# Shaping a minibinder for a DUF3783 protein

The target is a DUF3783 domain-containing protein from Amedibacterium intestinale, possibly just one domain of it. Its site spans strands, loops and neighbouring helices, and the binder is a 92-residue miniprotein with two helices and four strands.

Target sequence: MKHVLIYLGDETHKKEILEKICSELNLPHTFLDDEALNQSIGYLFQINGYHKKSSKESYHMSQDLMIFKEVEDEDILKLNNAIKENGIVMERKAMLTIHNQKWSLKDLLSEIIEEHAYFKNREELKEYLIQASHFKKDAYPFLIWKAFETSYQKAYITYTEEKDPDKLAKNLEDFKKILSNMKK

Starting binder: MSLLLKLIEKFEDLFDYVENARLFLSGGGSATIFFRFKSKDGYDRVARYFIDSDDVDLELSDDFTEEEAEKIRDIAEEFRDELIEFFRELFR

Predicted starting complex, target first:
């Protein structure tokens, strides 16, 4: 049976809009609270063999997530289009698999947040490289240009070859610092 | 069956042990799909697809064997046009 789990974190203002969208699309759905963060994805979808865990720890995460169980591509497209038409954004999505059923919602969302950050930093680095590719050597003092040239080469190598999220983020910030010196 | 689940099944056919396959979809004109695998030797391996309306770029962690990497690249090429078409529609 198809089903959508929705954790909103701090984005609770989206709840009424998402309820309307899912209902209009005939998409069975459940909004999750912070207690769900301790539970396995399999329990949250009510899959046989998964049971509610008792926990004394209380968690909250600020980011939202949608998780799809047996949702067809056409429904994902319709859902995404309706979300966009209503002026909201749902950036993090996951598909239920036999492997992630055993993960807690907290652990799954934590990993998705890290990978989403890597993706965003890589896209931001690409945008800055495109912008910086238009700089002209003769428009800047020699020492500023030399520092930029070195940083640009490192940023380009980072974009093409760096697979470590922390190194990518650091190198992006280093490049941005150099770029701030290029503004005149 | 969804395109993304078909992709997961292809990866499961190649590896003796797949601990996690996770999909991450993002708005804003591009997307990433992320797969994490655990081999029998306990090392985590990661495959990332970076998708926009025109292209799919595959990134593999360094700890895949060359044989594994070649098979993953073959799967990426097999699904390339379908992934582009799906995300083109998703971003329309």

All structures and outcomes here are a model's predictions, not measurements. Mutations are always in the binder, and each mutant is compared with the template, the best design so far, which changes only when a mutant scores above it.

## L3K/R36T/F86L

What does L3K/R36T/F86L do to the starting design? It makes binding far less likely, by the model. On strand 2, the short threonine loses R36's salt bridge to target E111. Helical positions 3 and 86 keep their contacts, so the bridge is a plausible cause, though not an isolated one.

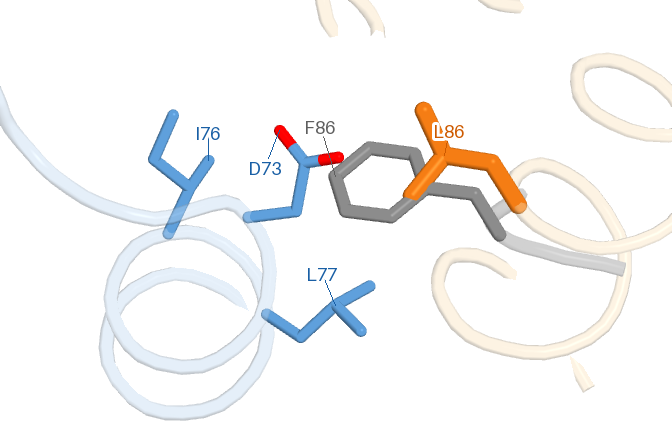
F86L beside target D73, I76 and L77, with the old side chain gray, the new one orange and target residues blue. Dashes in these pictures mark polar contacts in a single prediction; the text follows the consensus of the predictions, so the two can differ.

## S2K/F24K/L25D

Is there room for the charges of S2K/F24K/L25D? The mutant scores far below the template and cannot be placed reliably. In the template, strand 1 rests F24 against target R92, I112, H116 and F119, and L25 against target K93. Burying charge there is probably costly.

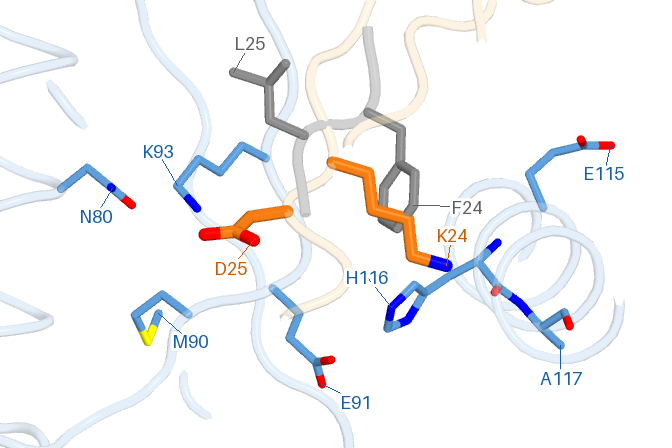
F24K/L25D, overlaid on the earlier pose, near target K93, E115 and H116.

## E19M/N20W/R48Q

How does E19M/N20W/R48Q fare? By the model it is much less likely to bind, and its position is uncertain. Binder E19 and N20 only graze the target beforehand, whereas R48 on strand 3 forms a salt bridge with target E115, which neutral glutamine cannot replace.

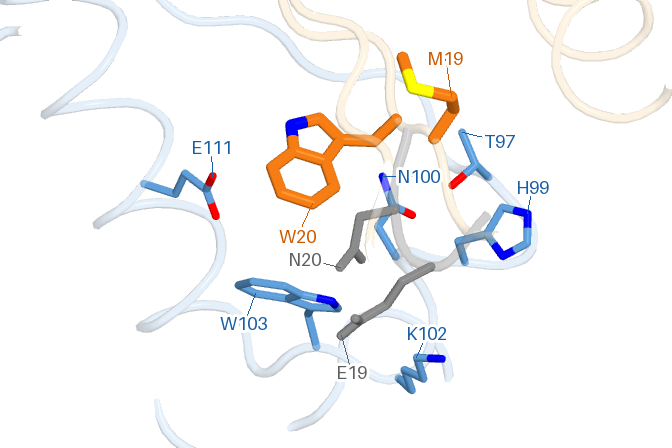
E19M/N20W, overlaid on the earlier pose, near target H99, N100 and W103.

## L3F/E59D/F86L

What about L3F/E59D/F86L? It scores far below the template, with no dependable structure to inspect. Aspartate may be too short for the hydrogen bond that E59, on strand 4, makes to target Y118, but either helix mutation could also contribute.

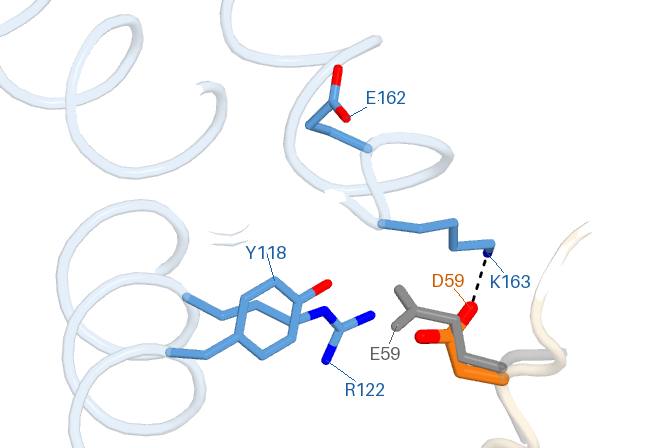
E59D beside target Y118, R122 and K163.

## L23F/L25E/E59Q

Where does L23F/L25E/E59Q land? It scores above the template. On strand 1, L23 only brushes target K93, while the larger F23 lies against target F68 and K93 and pairs its backbone with K93. E25 trades leucine's packing for a backbone hydrogen bond with target E91, and Q59 keeps the bond to target Y118.

Closer strand pairing may explain the gain. All three mutations enter the template.

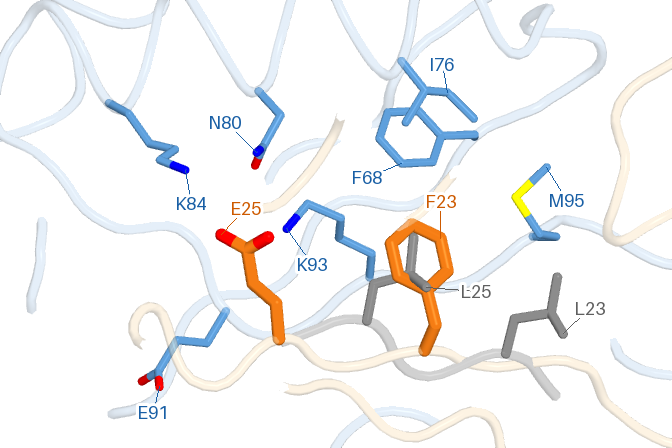
L23F/L25E near target F68, E91 and K93, with the old binder overlaid on the new pose.

## F23L/F34W/R48Y

Does moving the aromatic rings around with F23L/F34W/R48Y help? Binding becomes far less likely, by the model. L23 gives up target F68, and Y48 replaces the salt bridge to target E115 with a hydrogen bond to Y118. On strand 2, W34 adds packing against that tyrosine, apparently too little to compensate.

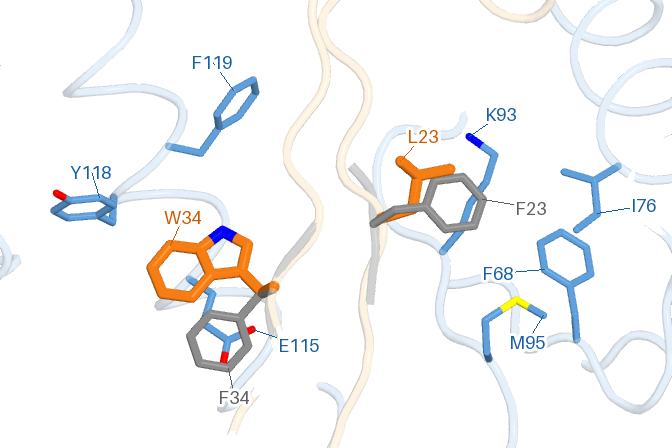
F23L/F34W among target F68, K93, E115 and Y118.

## E19P/S30I/L90P

What follows from E19P/S30I/L90P? The mutant scores below the template, and the binder shifts. I30 gains packing with target F119 and E123, but P19 loses glutamate's hydrogen bonds to target T97 and W103, and P90 loses one to target K84. Proline restricts the backbone and may distort both strand 1 and helix 2.

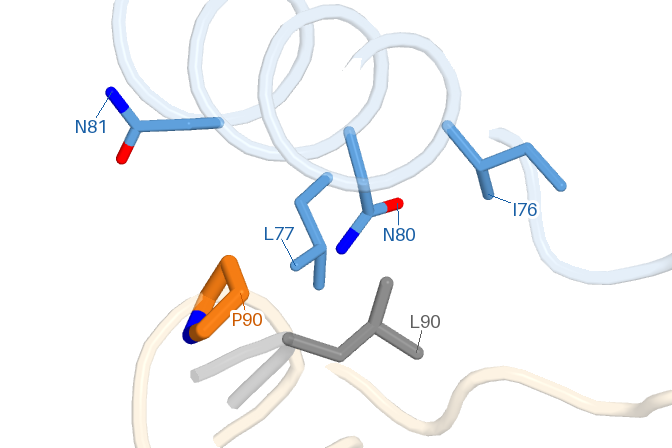
L90P beside target L77 and N80.

## I8T/E19P/F91E

And the same proline in I8T/E19P/F91E? This mutant is also less likely to bind, by the model. T8 now touches target T97, and E91 keeps a backbone bond to target K84. P19 meets target H99 but again loses the bonds to T97 and W103, suggesting a shared cause.

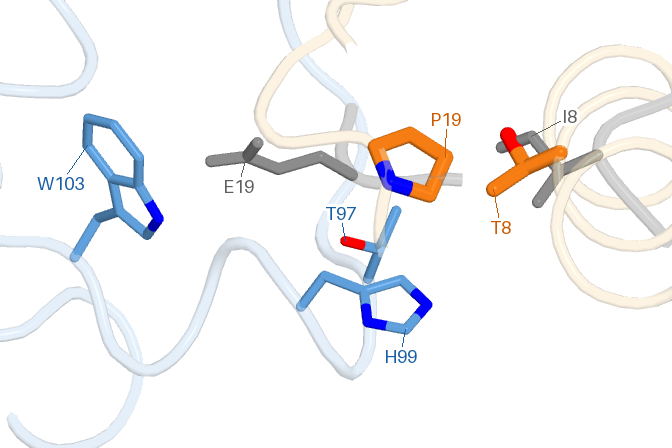
I8T/E19P near target T97, H99 and W103.

## E12R/E19V/L60F

How does E12R/E19V/L60F compare? It scores below the template. V19 keeps the backbone bond to target T97 but loses W103, hinting that the glutamate side chain itself matters. R12 stays peripheral, and F60 retains its backbone bond to target K163.

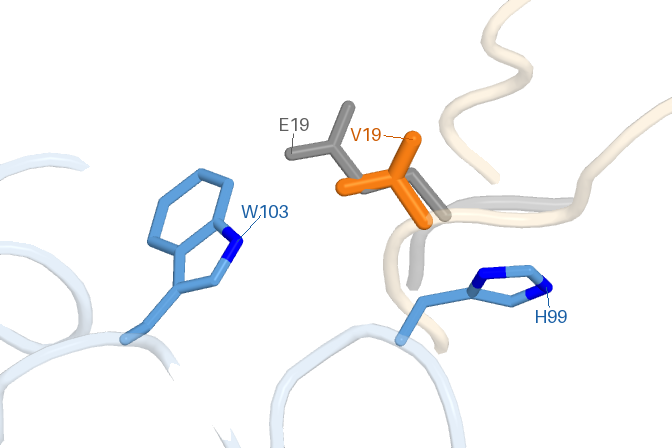
E19V beside target H99 and W103.

## S30T/T32E/F34H

Does strand 2 suit S30T/T32E/F34H? By the model, the mutant is far less likely to bind. T32's packing against target F119 and F34's against target E115 give way to hydrogen bonds with target H116 and E115. Polar groups must shed water to form such bonds, which may not repay the lost packing.

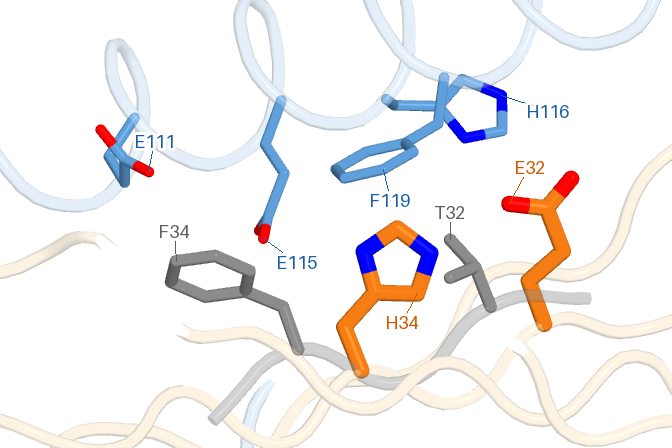
T32E/F34H near target E115, H116 and F119.

## E19T/E25N/Q59W

What comes of E19T/E25N/Q59W? The result scores below the template. W59 spreads across target R122, Y159, T160 and K163 but drops the hydrogen bond to Y118. T19 loses target W103, and N25 swaps backbone pairing with target E91 for a bond to K93. Broader contact does not seem to offset these losses.

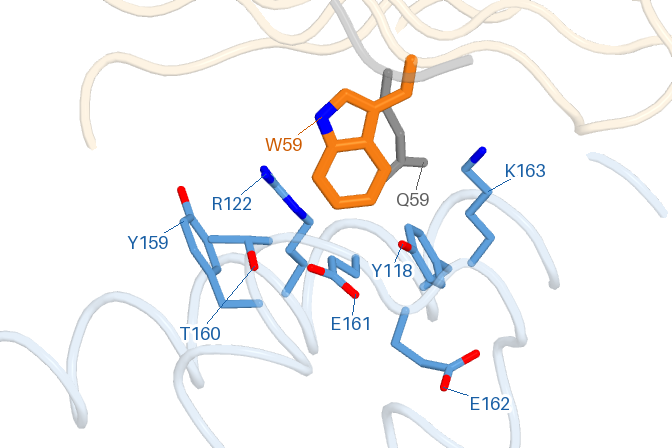
Q59W among target Y118, R122, Y159 and K163.

## F24I/R48E/D62E

Which way does F24I/R48E/D62E go? It scores far below the template. I24 keeps most of phenylalanine's contacts, but the salt bridges from position 48 to target E115 and from loop position 62 to target K163 vanish. Reversing the charge at 48 probably turns attraction into repulsion.

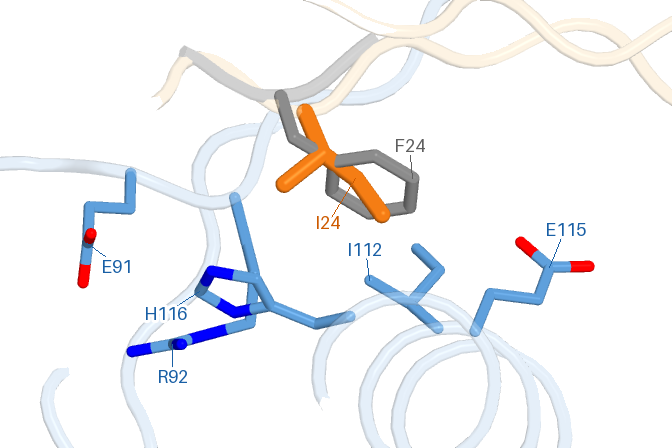
F24I beside target R92, I112, E115 and H116.

## M1L/F24L/D57A

What is the effect of M1L/F24L/D57A? The mutant scores about level with the template and is not kept. L24 merely skims target R92 and K93, L1 loses a backbone bond to target E72, and A57 sheds a marginal contact. The contacts do not explain why losing F24's packing costs so little.

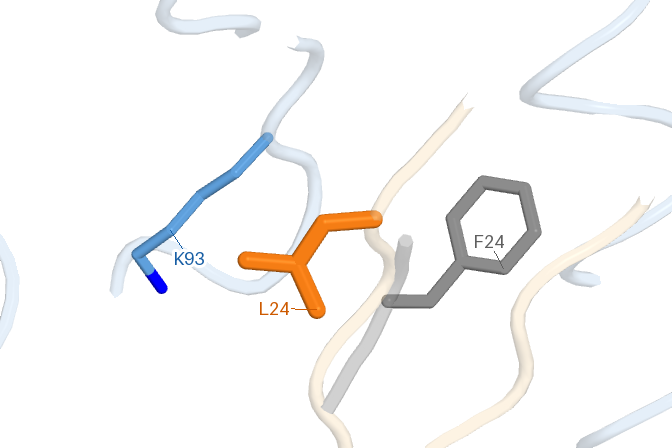
F24L near target K93, with the old binder overlaid on the new pose.

## M1L/L5F/F86Y

Do the bulkier rings in M1L/L5F/F86Y pay off? Binding is less likely, by the model. In the helices, F5 still meets target M95, and Y86 still meets target D73 and L77. Both ends of the binder lose a backbone bond, but no clear cause emerges.

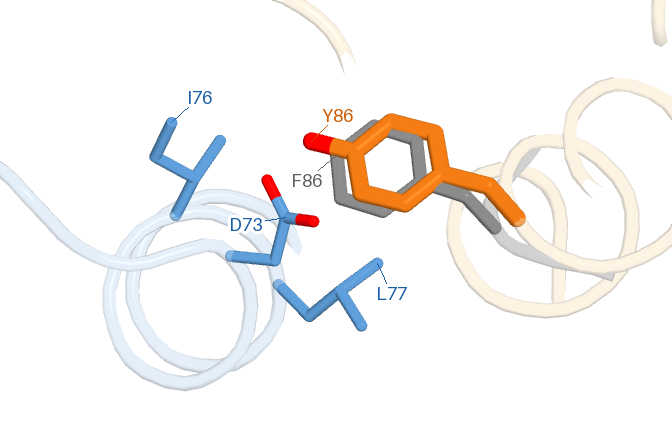
F86Y beside target D73, I76 and L77.

## F50M/D57S/E89M

How does the design take F50M/D57S/E89M? It scores below the template. On strand 3, F50 covers target Y118, F119 and R122, while methionine reaches only R122. Positions 57 and 89 change little in their contacts, so lost aromatic packing is a reasonable suspect, alongside lost backbone bonds to target K84.

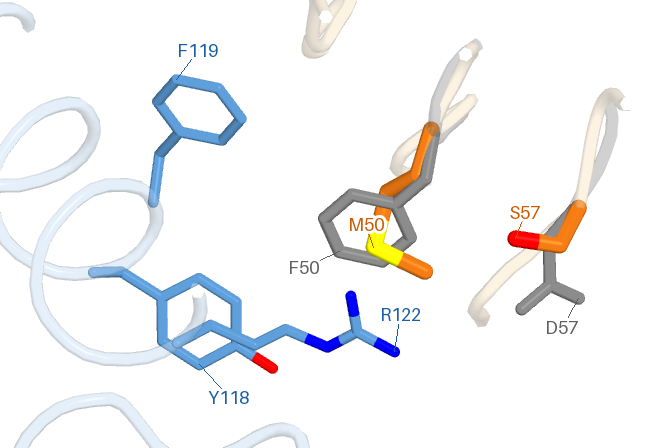
F50M/D57S near target Y118, F119 and R122.

## E25K/L60I/E89M

What happens with E25K/L60I/E89M? The model finds it much less likely to bind. K25 keeps its backbone pairing but brings positive charge near target K84 and K93, which may repel it. I60 loses the backbone bond to target K163, while M89 stays against target L77.

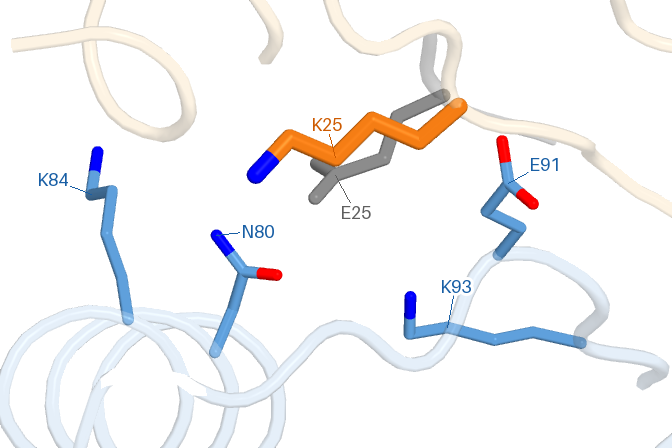
E25K among target K84, E91 and K93.

## L5E/R22A/F91M

Where does L5E/R22A/F91M fall? It scores far above the template, and all three mutations are carried forward. On helix 1, E5 exchanges packing against target M95 for a hydrogen bond to the backbone of target E70, while binder I8 moves onto M95. A22 keeps target A94 but surrenders arginine's contact with I112 and salt bridge to E111. M91 loses a backbone bond to target K84.

The contacts alone do not explain so large a gain. Perhaps alanine lets strand 1 settle closer, but no mutant tests it alone.

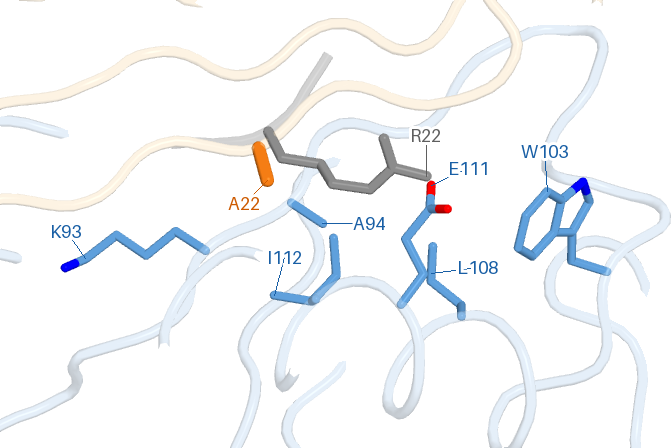
R22A beside target A94, E111 and I112.

## L3R/V18Y/F34N

What does L3R/V18Y/F34N bring? By the model, binding is far less likely. R3 gains a salt bridge to target D73, but Y18 trades a loop backbone bond to target T97 for packing, and binder E19 and N20 lose hydrogen bonds too. N34 bonds to target E115 in place of the ring's packing, plausibly another poor exchange.

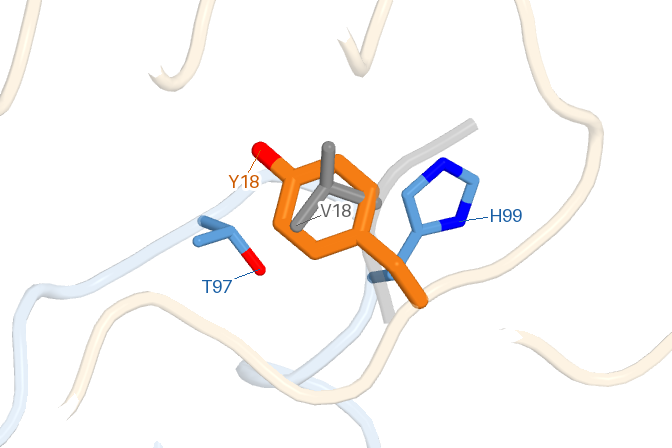
V18Y beside target T97 and H99.

## The resulting design

The best design combines L23F/L25E/E59Q with L5E/R22A/F91M. It scores far above the start, with a confidently predicted interface.

Final binder: MSLLEKLIEKFEDLFDYVENAAFFESGGGSATIFFRFKSKDGYDRVARYFIDSDDVDLQLSDDFTEEEAEKIRDIAEEFRDELIEFFRELMR

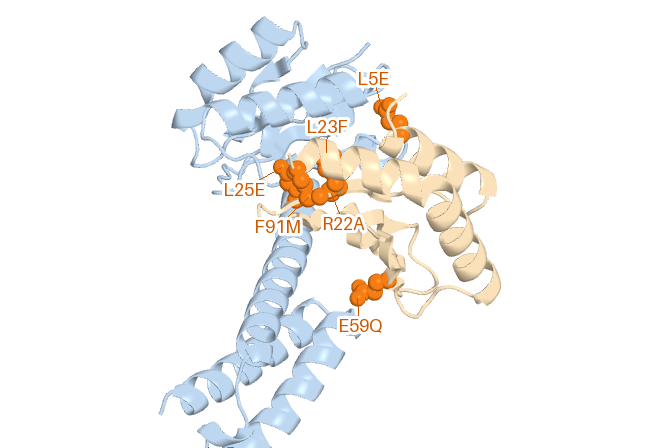
The final complex, with the target pale blue, the binder pale orange and mutated side chains as orange spheres.

## What this target wants

The predictions favor a binder whose first strand pairs with the target backbone at K93 and M95. Along it, they favor a small residue at 22, phenylalanine at 23 against target F68, and a hydrophobic residue at 24, where leucine appears tolerable. Glutamates flank this stretch, with E19 reaching target W103 and E25 reaching target N80 and K84.

Across the sheet, the favored design lays F34 against target E111 and E115, and F50 against target Y118 and R122. Binder R36, R48 and D62 form salt bridges with target E111, E115 and K163 respectively, and Q59 bonds to target Y118. From the helices, E5 reaches the target backbone, L4 and I8 cover target M95, and F86 and L90 cover target L77.

The predictions disfavor replacing binder E19, F34, R48 or F86, putting lysine at 24 or 25, and introducing proline at 19 or 90. Because every mutation comes with others, these preferences remain inferences from combinations.